# Shaping a nanobody against a DUF1127 protein

The target is a DUF1127 domain-containing protein from Acuticoccus, possibly a single domain of it: MTTNTTVARSRGTSILGAIAQKLRHAYTIRRRRAAFARMLNLDHHVLEDIGLTRADIYWGMSLPLEENAAVVVRNKRIADRRYGR

The starting binder is a nanobody (VHH): DVQLVESGGGVVQPGGSLRLSCVASGYTVSENANGWYRQAPGKEREKVAHINPFGTAFYADSAKGRFTISRDESKNTVYLQMNSLRPEDTAAYYCRAFIIESLEFYWGQGTLVTVSS

Predicted complex (target, then binder):
């Protein structure tokens, strides 16, 4: 059953639309990374109060632009615990 | 606008349990940090528990083994399950949020917990 290849849902994406969407995603990722970087300026007691170390922040900042650094750091900690270290 | 609304407080006998809820709006609880604090009359406010942006929970010594902080992303809500309650747990309990993108803290209005026989 291959009759639905003409469904219009995919036709709404133009080259200009795809570029605009990509730029919006990049902007969002850059904003989140900038917020993580600004957390390095927080006093140590503030970072402790929210349960972060500077190492956590640096590790999160090193991820690809399209990743959610907070989610990836959580996944790394789960993996570290799994290996017993 | 960020808002935090606590509920679930009340009067309970020693050894009892209560679950506090903090319904959040204006941000996503699973992407930020949240905590519970309490203040008894005439005392300084103290942290009870917090959960960092990674989902890792931390507890004050007074809460360890009795209290559990958790989040429900589908309801955008933070919970504090309080078991084996003692008279010294009597306090106003406050939900707090830290929003990563703005680097700002927000407080709820509080919910009163009274533990008495």
């Amino acid at each position: 059953m291959t009759t639905n290849t003409t469904v219009a849902r995919s036709r709404g994406t133009s080259i200009l639309g795809a570029i605009a969407q990509k730029l919006r995603h990049a902007y969002t990722i850059r904003r989140r990374r900038a917020a993580f970087a600004r957390m390095l300026n927080l006093d140590h007691h503030v970072l402790e109060d929210i349960g972060l170390t500077r190492a956590d922040i640096y590790w999160g900042m090193s991820l690809p632009l399209e990743e959610n650094a907070a989610v990836v750091v959580r996944n790394k900690r789960i993996a570290d615990r799994r290996y017993g270290r | 606008d960020v808002q935090l609304v606590e509920s679930g407080g009340g009067v309970v006998q020693p050894g009892g349990s209560l679950r506090l809820s903090c319904v959040a709006s204006g941000y996503t609880v699973s992407e930020n940090a949240n905590g519970w604090y309490r203040q008894a009359p005439g005392k300084e406010r103290e942290k009870v528990a917090h959960i960092n942006p990674f989902g890792t929970a931390f507890y004050a010594d007074s809460a360890k083994g009795r209290f559990t902080i958790s989040r429900d992303e589908s309801k955008n809500t933070v919970y504090l399950q309080m078991n084996s309650l003692r008279p010294e747990d009597t306090a106003a309990y406050y939900c707090r949020a830290f929003i990563i993108e703005s680097l700002e803290f927000y407080w709820g209005q509080g919910t009163l917990v009274t533990v008495s026989s």

Residues are numbered sequentially along each chain, not by an antibody scheme. Every structure and every effect on binding here is predicted by computer, not measured.

The site is largely helical. At the start, the binder's CDR3 covers a hydrophobic patch formed by target Ala35, Phe36, Met39, Val46 and Ile50, while CDR2 lies against target Gly51 and Leu52 in a loop. Binder Tyr37, Lys47, His50 and Arg96 surround the target's acidic Asp49.

All changes are in the binder. Each variant is built on and compared with the baseline, the best design so far.

## Glu31→Val/His50→Lys/Arg96→Tyr

What follows from changing one residue in each CDR? Predicted binding is about the same, and the starting design remains the baseline. In it, Glu31 of CDR1 grazes target Asn68, His50 of CDR2 hydrogen-bonds to the backbone of target Asp49 and Gly51, and Arg96 of CDR3 forms a salt bridge with that aspartate. The variant has no reliable pose, so we cannot tell whether lysine makes up for the lost arginine.

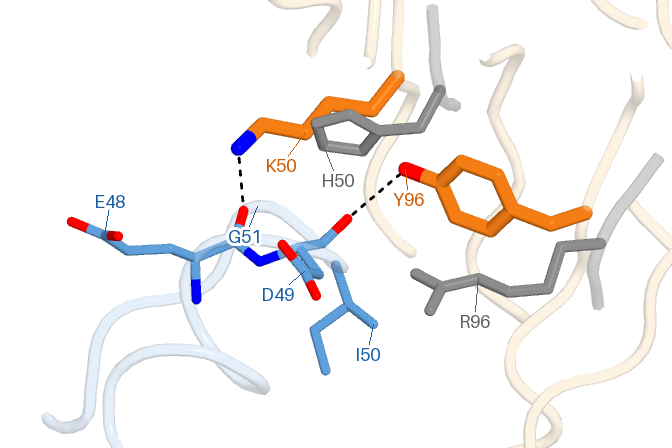
His50→Lys and Arg96→Tyr near target Asp49 and Gly51, with old side chains gray, new ones orange and target residues blue. Only one of the repeated predictions is pictured each time, with dashes for its possible hydrogen bonds; the discussion ignores those that don't recur across predictions.

## His50→Val/Asn52→Tyr/Leu103→Trp

How does a more hydrophobic CDR2 fare alongside a bulkier CDR3? It underperforms in silico. Valine cannot make His50's side-chain hydrogen bonds, tyrosine is much larger than the Asn52 that bonds to target Gly51, and tryptophan may crowd Leu103's place against target Arg38 and Met39. Without a dependable pose, these remain guesses.

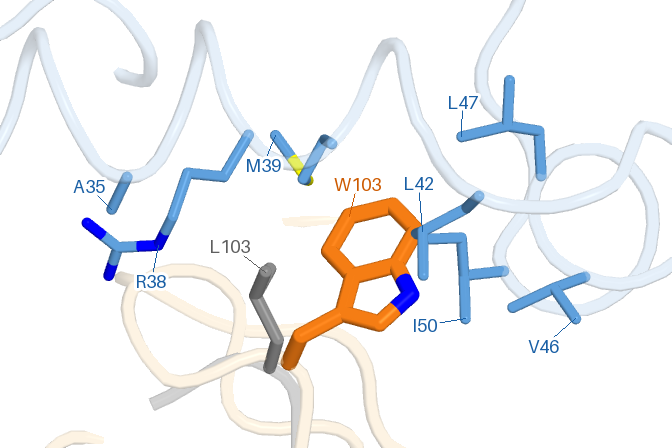
Leu103→Trp overlaid on the baseline pose, near target Ala35, Arg38 and Met39.

## Arg96→Gly/Phe105→Ile

Can CDR3 manage with smaller side chains? The pair is predicted to impair binding. Glycine gives up the salt bridge to target Asp49, and isoleucine replaces a ring that rests on target Val46 and Ile50. Either could matter, but the variant's placement is too uncertain to say.

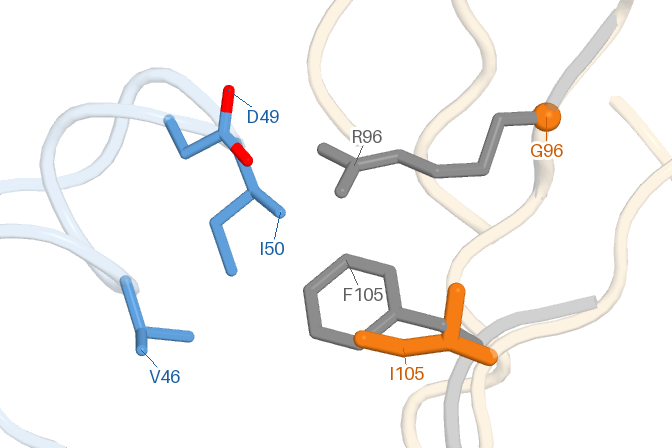
Arg96→Gly and Phe105→Ile overlaid on the baseline pose, with target Val46, Asp49 and Ile50.

## Pro53→Val/Ile100→Val

What does a valine in each of CDR2 and CDR3 do? Predicted binding is much stronger, and both changes enter the baseline.

The binder shifts on the target. Where Pro53 touched target Leu52, Val53 lies against target Ile50 and Arg74 and forms a backbone-to-backbone hydrogen bond with that isoleucine. Unlike proline, valine has a backbone NH to donate, which may allow this pairing. Position 100 leaves target Ala35, Phe36 and Met39 for Ala70, Val71 and Arg74, whose nonpolar portions suit a compact hydrophobic residue.

The backbones of binder Glu31 and Phe54 also gain hydrogen bonds to target Arg74 and Arg81, respectively, while binder Ala33 and His50 lose their packing on target Ile50. Neither valine can be credited alone.

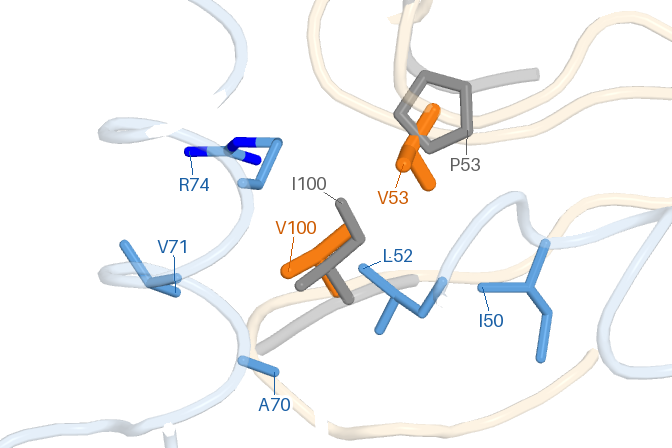
Pro53→Val and Ile100→Val near target Ile50, Ala70, Val71 and Arg74, with the earlier binder overlaid on the variant's pose.

## Asn52→Tyr/Phe98→Ile/Phe105→Pro

Suppose CDR2 gains a ring while CDR3 loses two? The combination is computed to be highly unfavorable, and no trustworthy pose emerges. In the baseline, Asn52 touches target Gly51, both phenylalanines cover target Ile50, and Phe105 also reaches target Val46. Smaller residues probably uncover this patch, and proline may distort the loop.

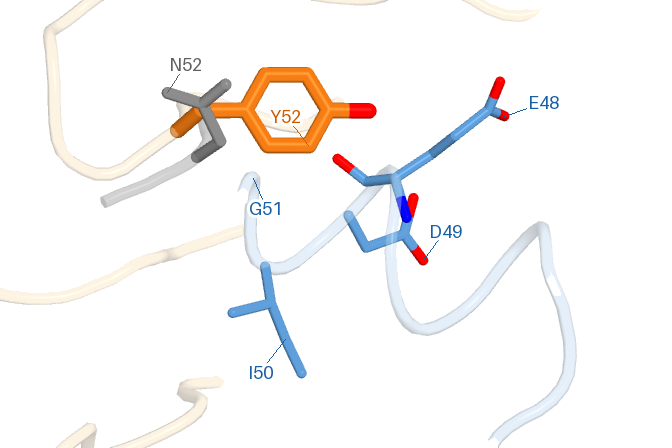
Asn52→Tyr overlaid on the baseline pose, beside target Ile50 and Gly51.

## Val53→Glu/Phe58→Lys

Is there room for charges in CDR2? This variant underperforms badly in silico. Glu53 still touches target Arg74, but forms no salt bridge and loses valine's packing and backbone bond with target Ile50. Phe58 had no stable partner, and Lys58 only brushes target Glu48. Opposite charges nearby seem a poor exchange for the fit at position 53.

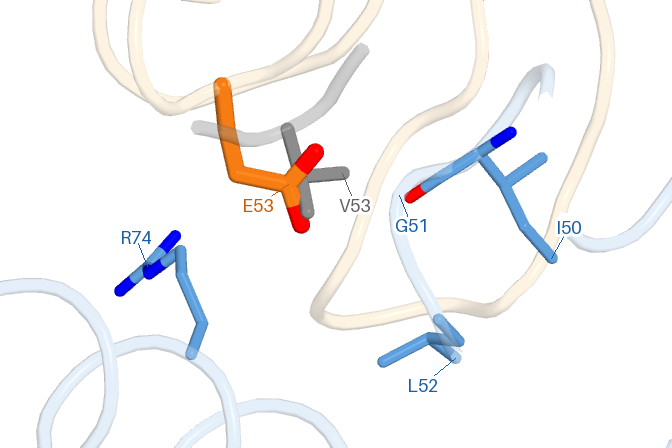
Val53→Glu with target Ile50, Gly51, Leu52 and Arg74.

## Ala33→Ile/Phe54→Trp

What about larger hydrophobic residues in CDR1 and CDR2? Predicted binding is far weaker, and the binder adopts a different pose. Ile33 presses on target Ile50 and Leu52, where alanine made little contact. Phe54 lay among target Gly51, Leu52, Arg74, Arg77 and Ile78, whereas Trp54 meets Phe36, Leu52, Asp56 and Gly60. The extra bulk may not fit the baseline arrangement.

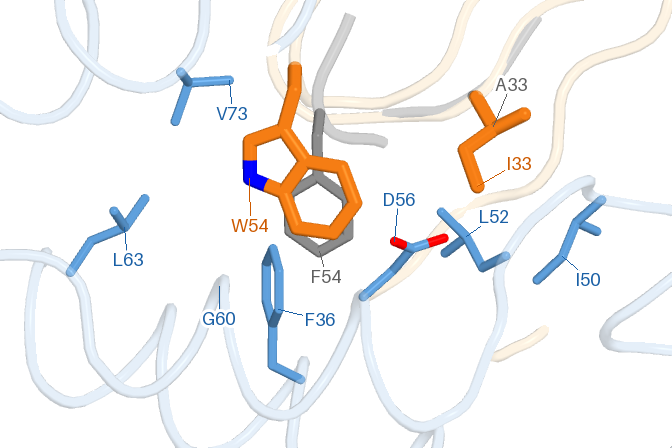
Ala33→Ile and Phe54→Trp near target Phe36, Ile50, Leu52 and Asp56, with the earlier binder overlaid on the variant's pose.

## Glu31→Asp/Val53→Pro

What if CDR1's acid is shortened and proline returns to CDR2? The pair is predicted to impair binding severely. The pose shifts, and Asp31 lacks Glu31's backbone bond to target Arg74. Pro53 returns to target Leu52, giving up the backbone pairing with target Ile50, and several starting contacts reappear. Since Val100 is still present, this suggests that position 53 helps set the pose, though Asp31 may contribute.

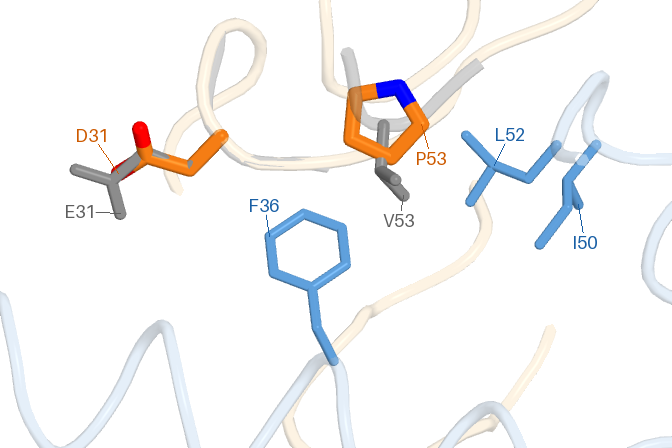
Glu31→Asp and Val53→Pro near target Ile50 and Leu52, with the earlier binder overlaid on the variant's pose.

## Arg96→His/Leu103→Phe

Will CDR3 take two more rings? They are computed to be strongly unfavorable, leaving no convincing pose. Arg96 only skims target Asp49 in this baseline, but Leu103 sits against target Ala35, Phe36 and Met39. A rigid ring may fit there less well than leucine, although histidine's effect cannot be separated out.

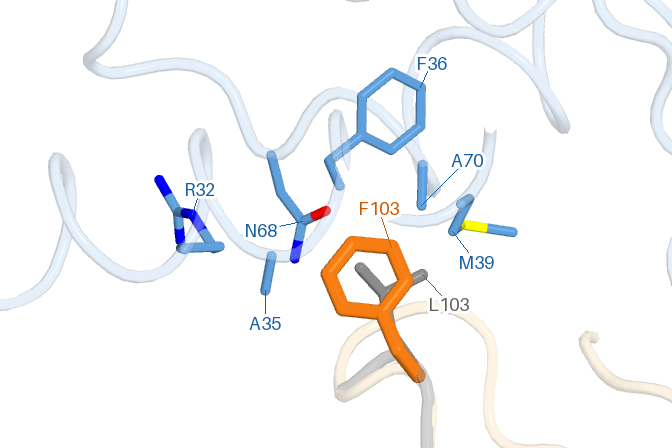
Leu103→Phe with target Ala35, Phe36, Met39 and Ala70.

## Ser30→Asn/Ala57→Thr/Glu101→Asp

How much do modest changes across the three CDRs matter? Predicted binding is essentially unchanged, and none is kept. Positions 30 and 57 have no lasting target contact before or after. In CDR3, Asp101 loses glutamate's packing on target Val71 but retains the bond to target Asn68, which uses the binder's backbone and so need not depend on side-chain length.

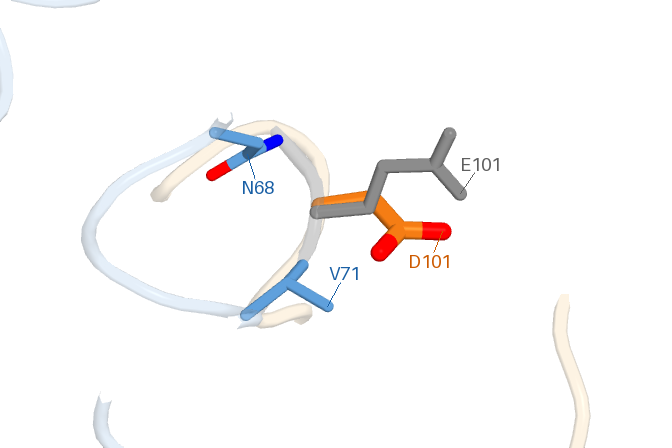
Glu101→Asp with target Asn68 and Val71.

## Phe54→Arg/Val100→Ser

Do polar residues suit these CDR2 and CDR3 positions? The variant underperforms in silico. Arg54 hydrogen-bonds to the backbone of target Gly51, but covers less than phenylalanine did and brings a positive charge close to target Arg77. Ser100 keeps target Ala70 and Arg74 while losing Val71. Charge repulsion and reduced nonpolar contact are both plausible costs.

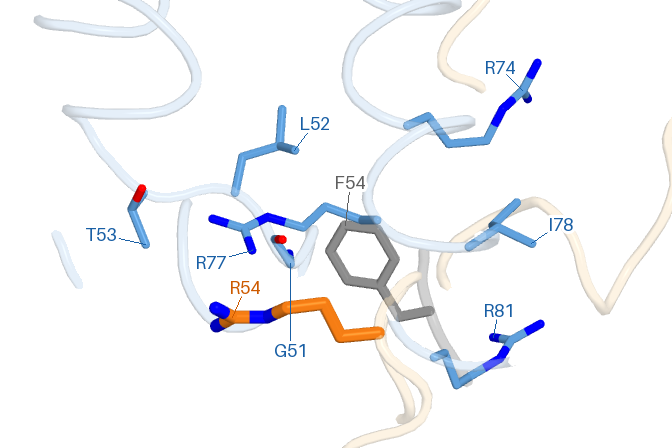
Phe54→Arg with target Gly51, Arg74, Arg77 and Ile78.

## Ser30→Asn/His50→Arg/Phe58→Ile

What happens when arginine and isoleucine enter CDR2, with asparagine in CDR1? This variant outperforms the baseline in silico, and all three changes are carried forward.

His50 merely rested against target Asp49, while the longer, positively charged Arg50 adds a salt bridge. Ile58 lightly touches target Glu48 and Asp49, and Asn30 still has no stable partner. The salt bridge is the likeliest source of the gain, though it is not tested alone.

Elsewhere, binder Glu31, Asn52 and Phe54 gain packing on target Ile78, Ile50 and Arg81, respectively. Binder Tyr37 loses its bond to target Asp49, and Phe54 gives up both target Leu52 and its backbone bond to target Arg81.

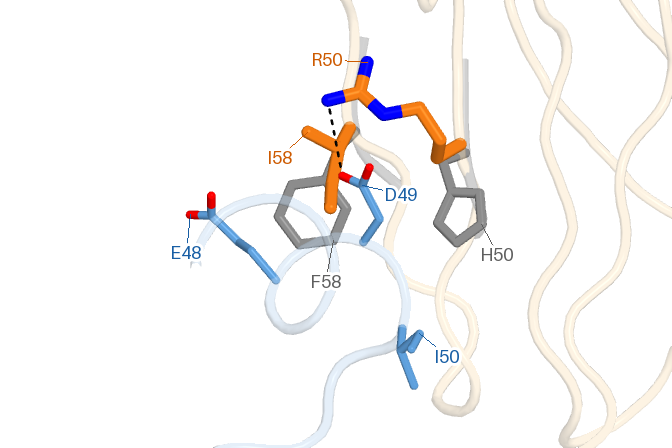
His50→Arg and Phe58→Ile with target Glu48, Asp49 and Ile50.

## Ile51→Phe/Ile58→Val/Phe105→Tyr

Are like-for-like changes in CDR2 and CDR3 tolerated? Predicted binding is much weaker, with no reliable pose. Both binder isoleucines only graze the target around Asp49, so contacts explain little there. Tyrosine may bring an unwelcome hydroxyl to target Val46 and Ile50, which Phe105 covers, or Phe51 may disturb the nanobody's own packing.

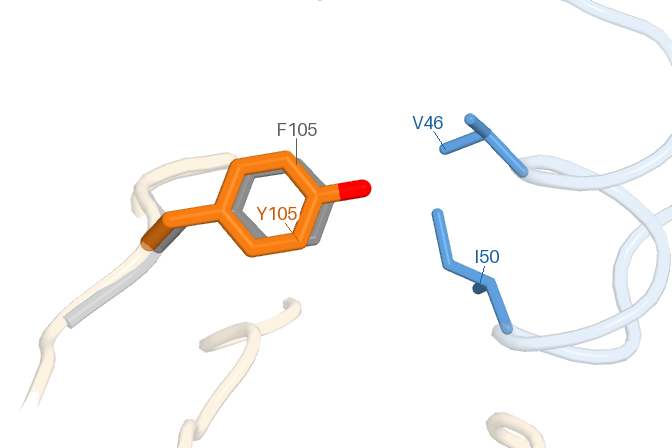
Phe105→Tyr overlaid on the baseline pose, with target Val46 and Ile50.

## Asn52→His/Glu101→Asp

How does histidine in CDR2 combine with a shorter acid in CDR3? Together they are predicted to impair binding sharply. His52 keeps asparagine's contacts with target Ile50 and Gly51 and adds a bond to the backbone of target Glu48. However, Asp101 lacks the baseline's bond to target Asn68, and binder Glu31 loses its packing on target Arg74 and Ile78. Asp101 was tolerated in an earlier combination, which casts some suspicion on the larger residue at 52.

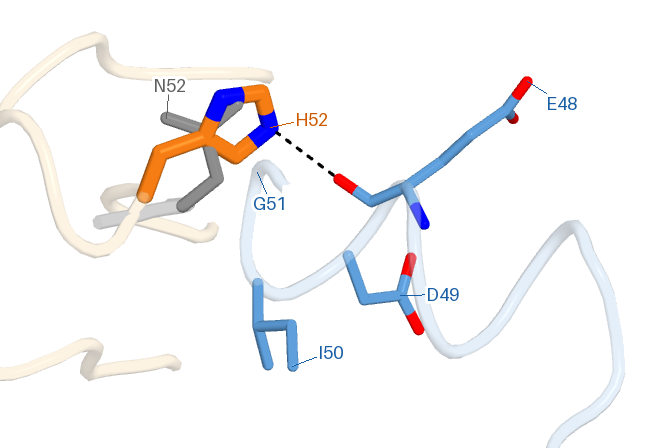
Asn52→His with target Glu48, Asp49, Ile50 and Gly51.

## Arg50→Tyr/Phe98→Val

Can tyrosine in CDR2 and valine in CDR3 stand in? They are computed to be very unfavorable. Tyr50 touches target Asp49 but cannot form arginine's salt bridge, and Val98 still meets target Ile50 with a smaller side chain. Binder Glu31 also loses target Arg74 and Ile78. New backbone bonds from binder Asn30 and Val53 to target Arg74 apparently do not compensate.

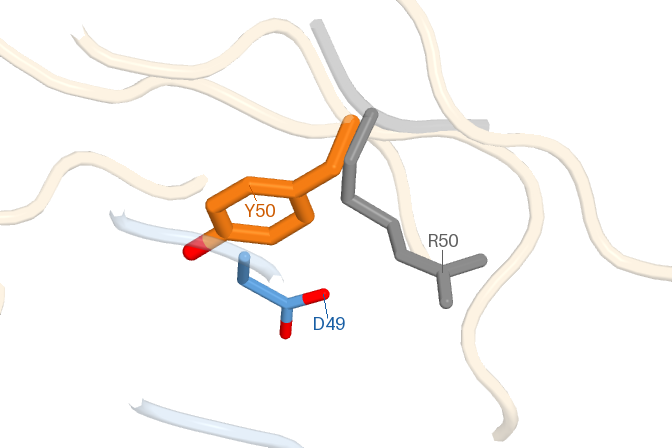
Arg50→Tyr beside target Asp49.

## Arg50→His/Val53→Pro/Glu101→Asp

What if two starting residues return to CDR2, with aspartate in CDR3? The variant underperforms by a wide margin in silico, and its placement is uncertain. It replaces the residues that form a salt bridge with target Asp49 and backbone bonds with target Ile50 and Asn68. Weakening these anchors together could explain the result.

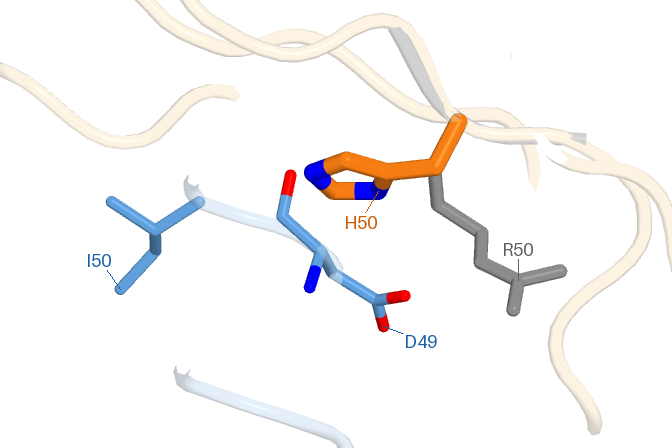
Arg50→His overlaid on the baseline pose, with target Asp49 and Ile50.

## Arg50→Lys/Phe54→Met/Leu103→Thr

How do lysine and methionine in CDR2 fare with threonine in CDR3? Predicted binding is weaker. Lys50 preserves the salt bridge to target Asp49. Met54, however, touches only target Arg77, where phenylalanine also reached Gly51, Arg74, Ile78 and Arg81. Thr103 retains target Phe36 and Met39 but loses Ala35 and Ala70. Thinner packing looks the more likely cause.

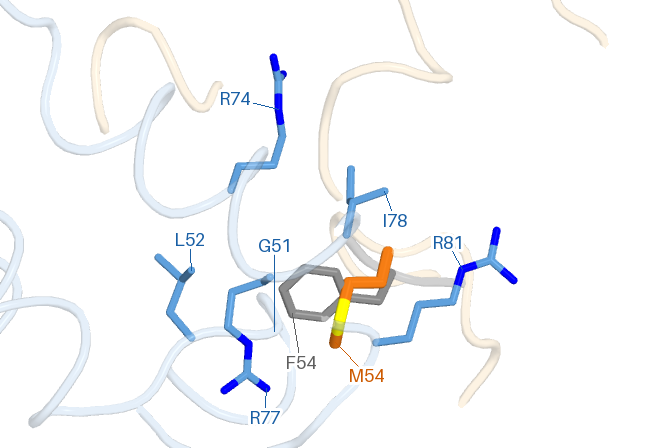
Phe54→Met with target Gly51, Arg74, Arg77, Ile78 and Arg81.

## Ala33→Val/Arg50→Gln/Phe54→Val

What do valines in CDR1 and CDR2 bring, together with glutamine? The set is predicted to impair binding greatly. Val33 makes firmer contact with target Ile50 than alanine did, but neutral Gln50 trades the salt bridge for a hydrogen bond to the backbone of target Asp49. Val54 keeps only target Arg77 and Arg81. Losing the charge and the ring probably outweighs the added contact.

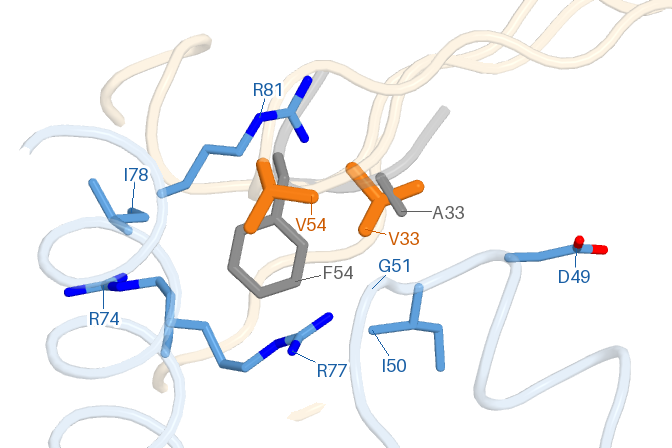
Ala33→Val and Phe54→Val with target Ile50, Arg77 and Arg81.

## Ile51→Tyr/Val53→Tyr

Does CDR2 accommodate a pair of tyrosines? This variant is computed to be highly unfavorable. Tyr51 loses isoleucine's faint contact with target Asp49. Tyr53 keeps the backbone pairing with target Ile50, though not the packing, and adds hydrogen bonds to target Ala70 and Arg74. The pose shifts, and binder Glu31 and Phe54 both leave target Ile78. Extra hydrogen bonds apparently cannot repay a disturbed fit.

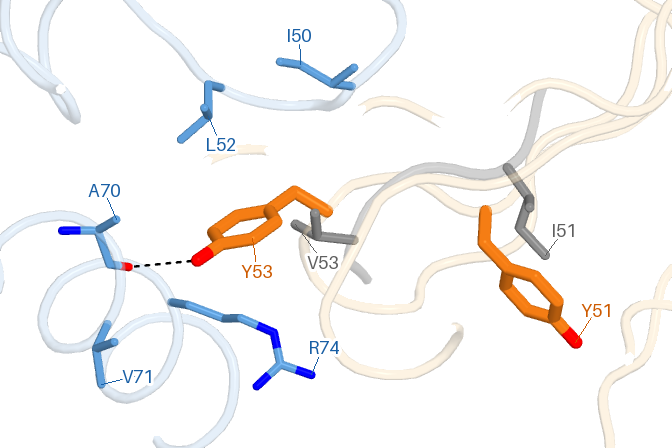
Ile51→Tyr and Val53→Tyr with target Ile50, Ala70 and Arg74.

## What this target wants from a binder

The best design carries Ser30→Asn/His50→Arg/Pro53→Val/Phe58→Ile/Ile100→Val: DVQLVESGGGVVQPGGSLRLSCVASGYTVNENANGWYRQAPGKEREKVARINVFGTAIYADSAKGRFTISRDESKNTVYLQMNSLRPEDTAAYYCRAFIVESLEFYWGQGTLVTVSS

Its predicted binding is much stronger than the starting design's, and its interface is modelled with confidence.

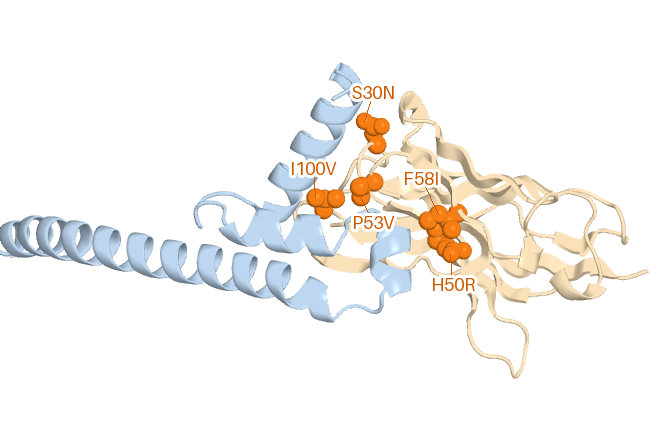
The final complex, with the target pale blue, the binder pale orange and side chains that differ from the start as orange spheres.

Because the changes came in groups, preferences at single positions are inferences. The predictions favor positive charge at target Asp49, supplied by binder Lys47 and Arg50. At binder position 53 they favor a compact hydrophobic residue, valine, that packs against target Ile50 and pairs with its backbone. Beside it, Phe54 offers a flat ring to target Gly51, Ile78 and the surrounding arginines.

In CDR3, the predictions favor nonpolar coverage: Phe98 and Phe105 over target Ile50, Val100 against target Ala70 and Val71, and Leu103 against target Ala35, Phe36 and Met39. Binder Glu31 and Glu101 hold the edges through backbone bonds to target Arg74 and Asn68.

The combinations to avoid, by these predictions, are those that put proline, glutamate or tyrosine at binder position 53, add bulk at 33, 51, 52 or 103, remove the charge of Arg50, or replace the phenylalanines at 54, 98 and 105. A new hydrogen bond is no reason to expect stronger binding if the packing around it is lost.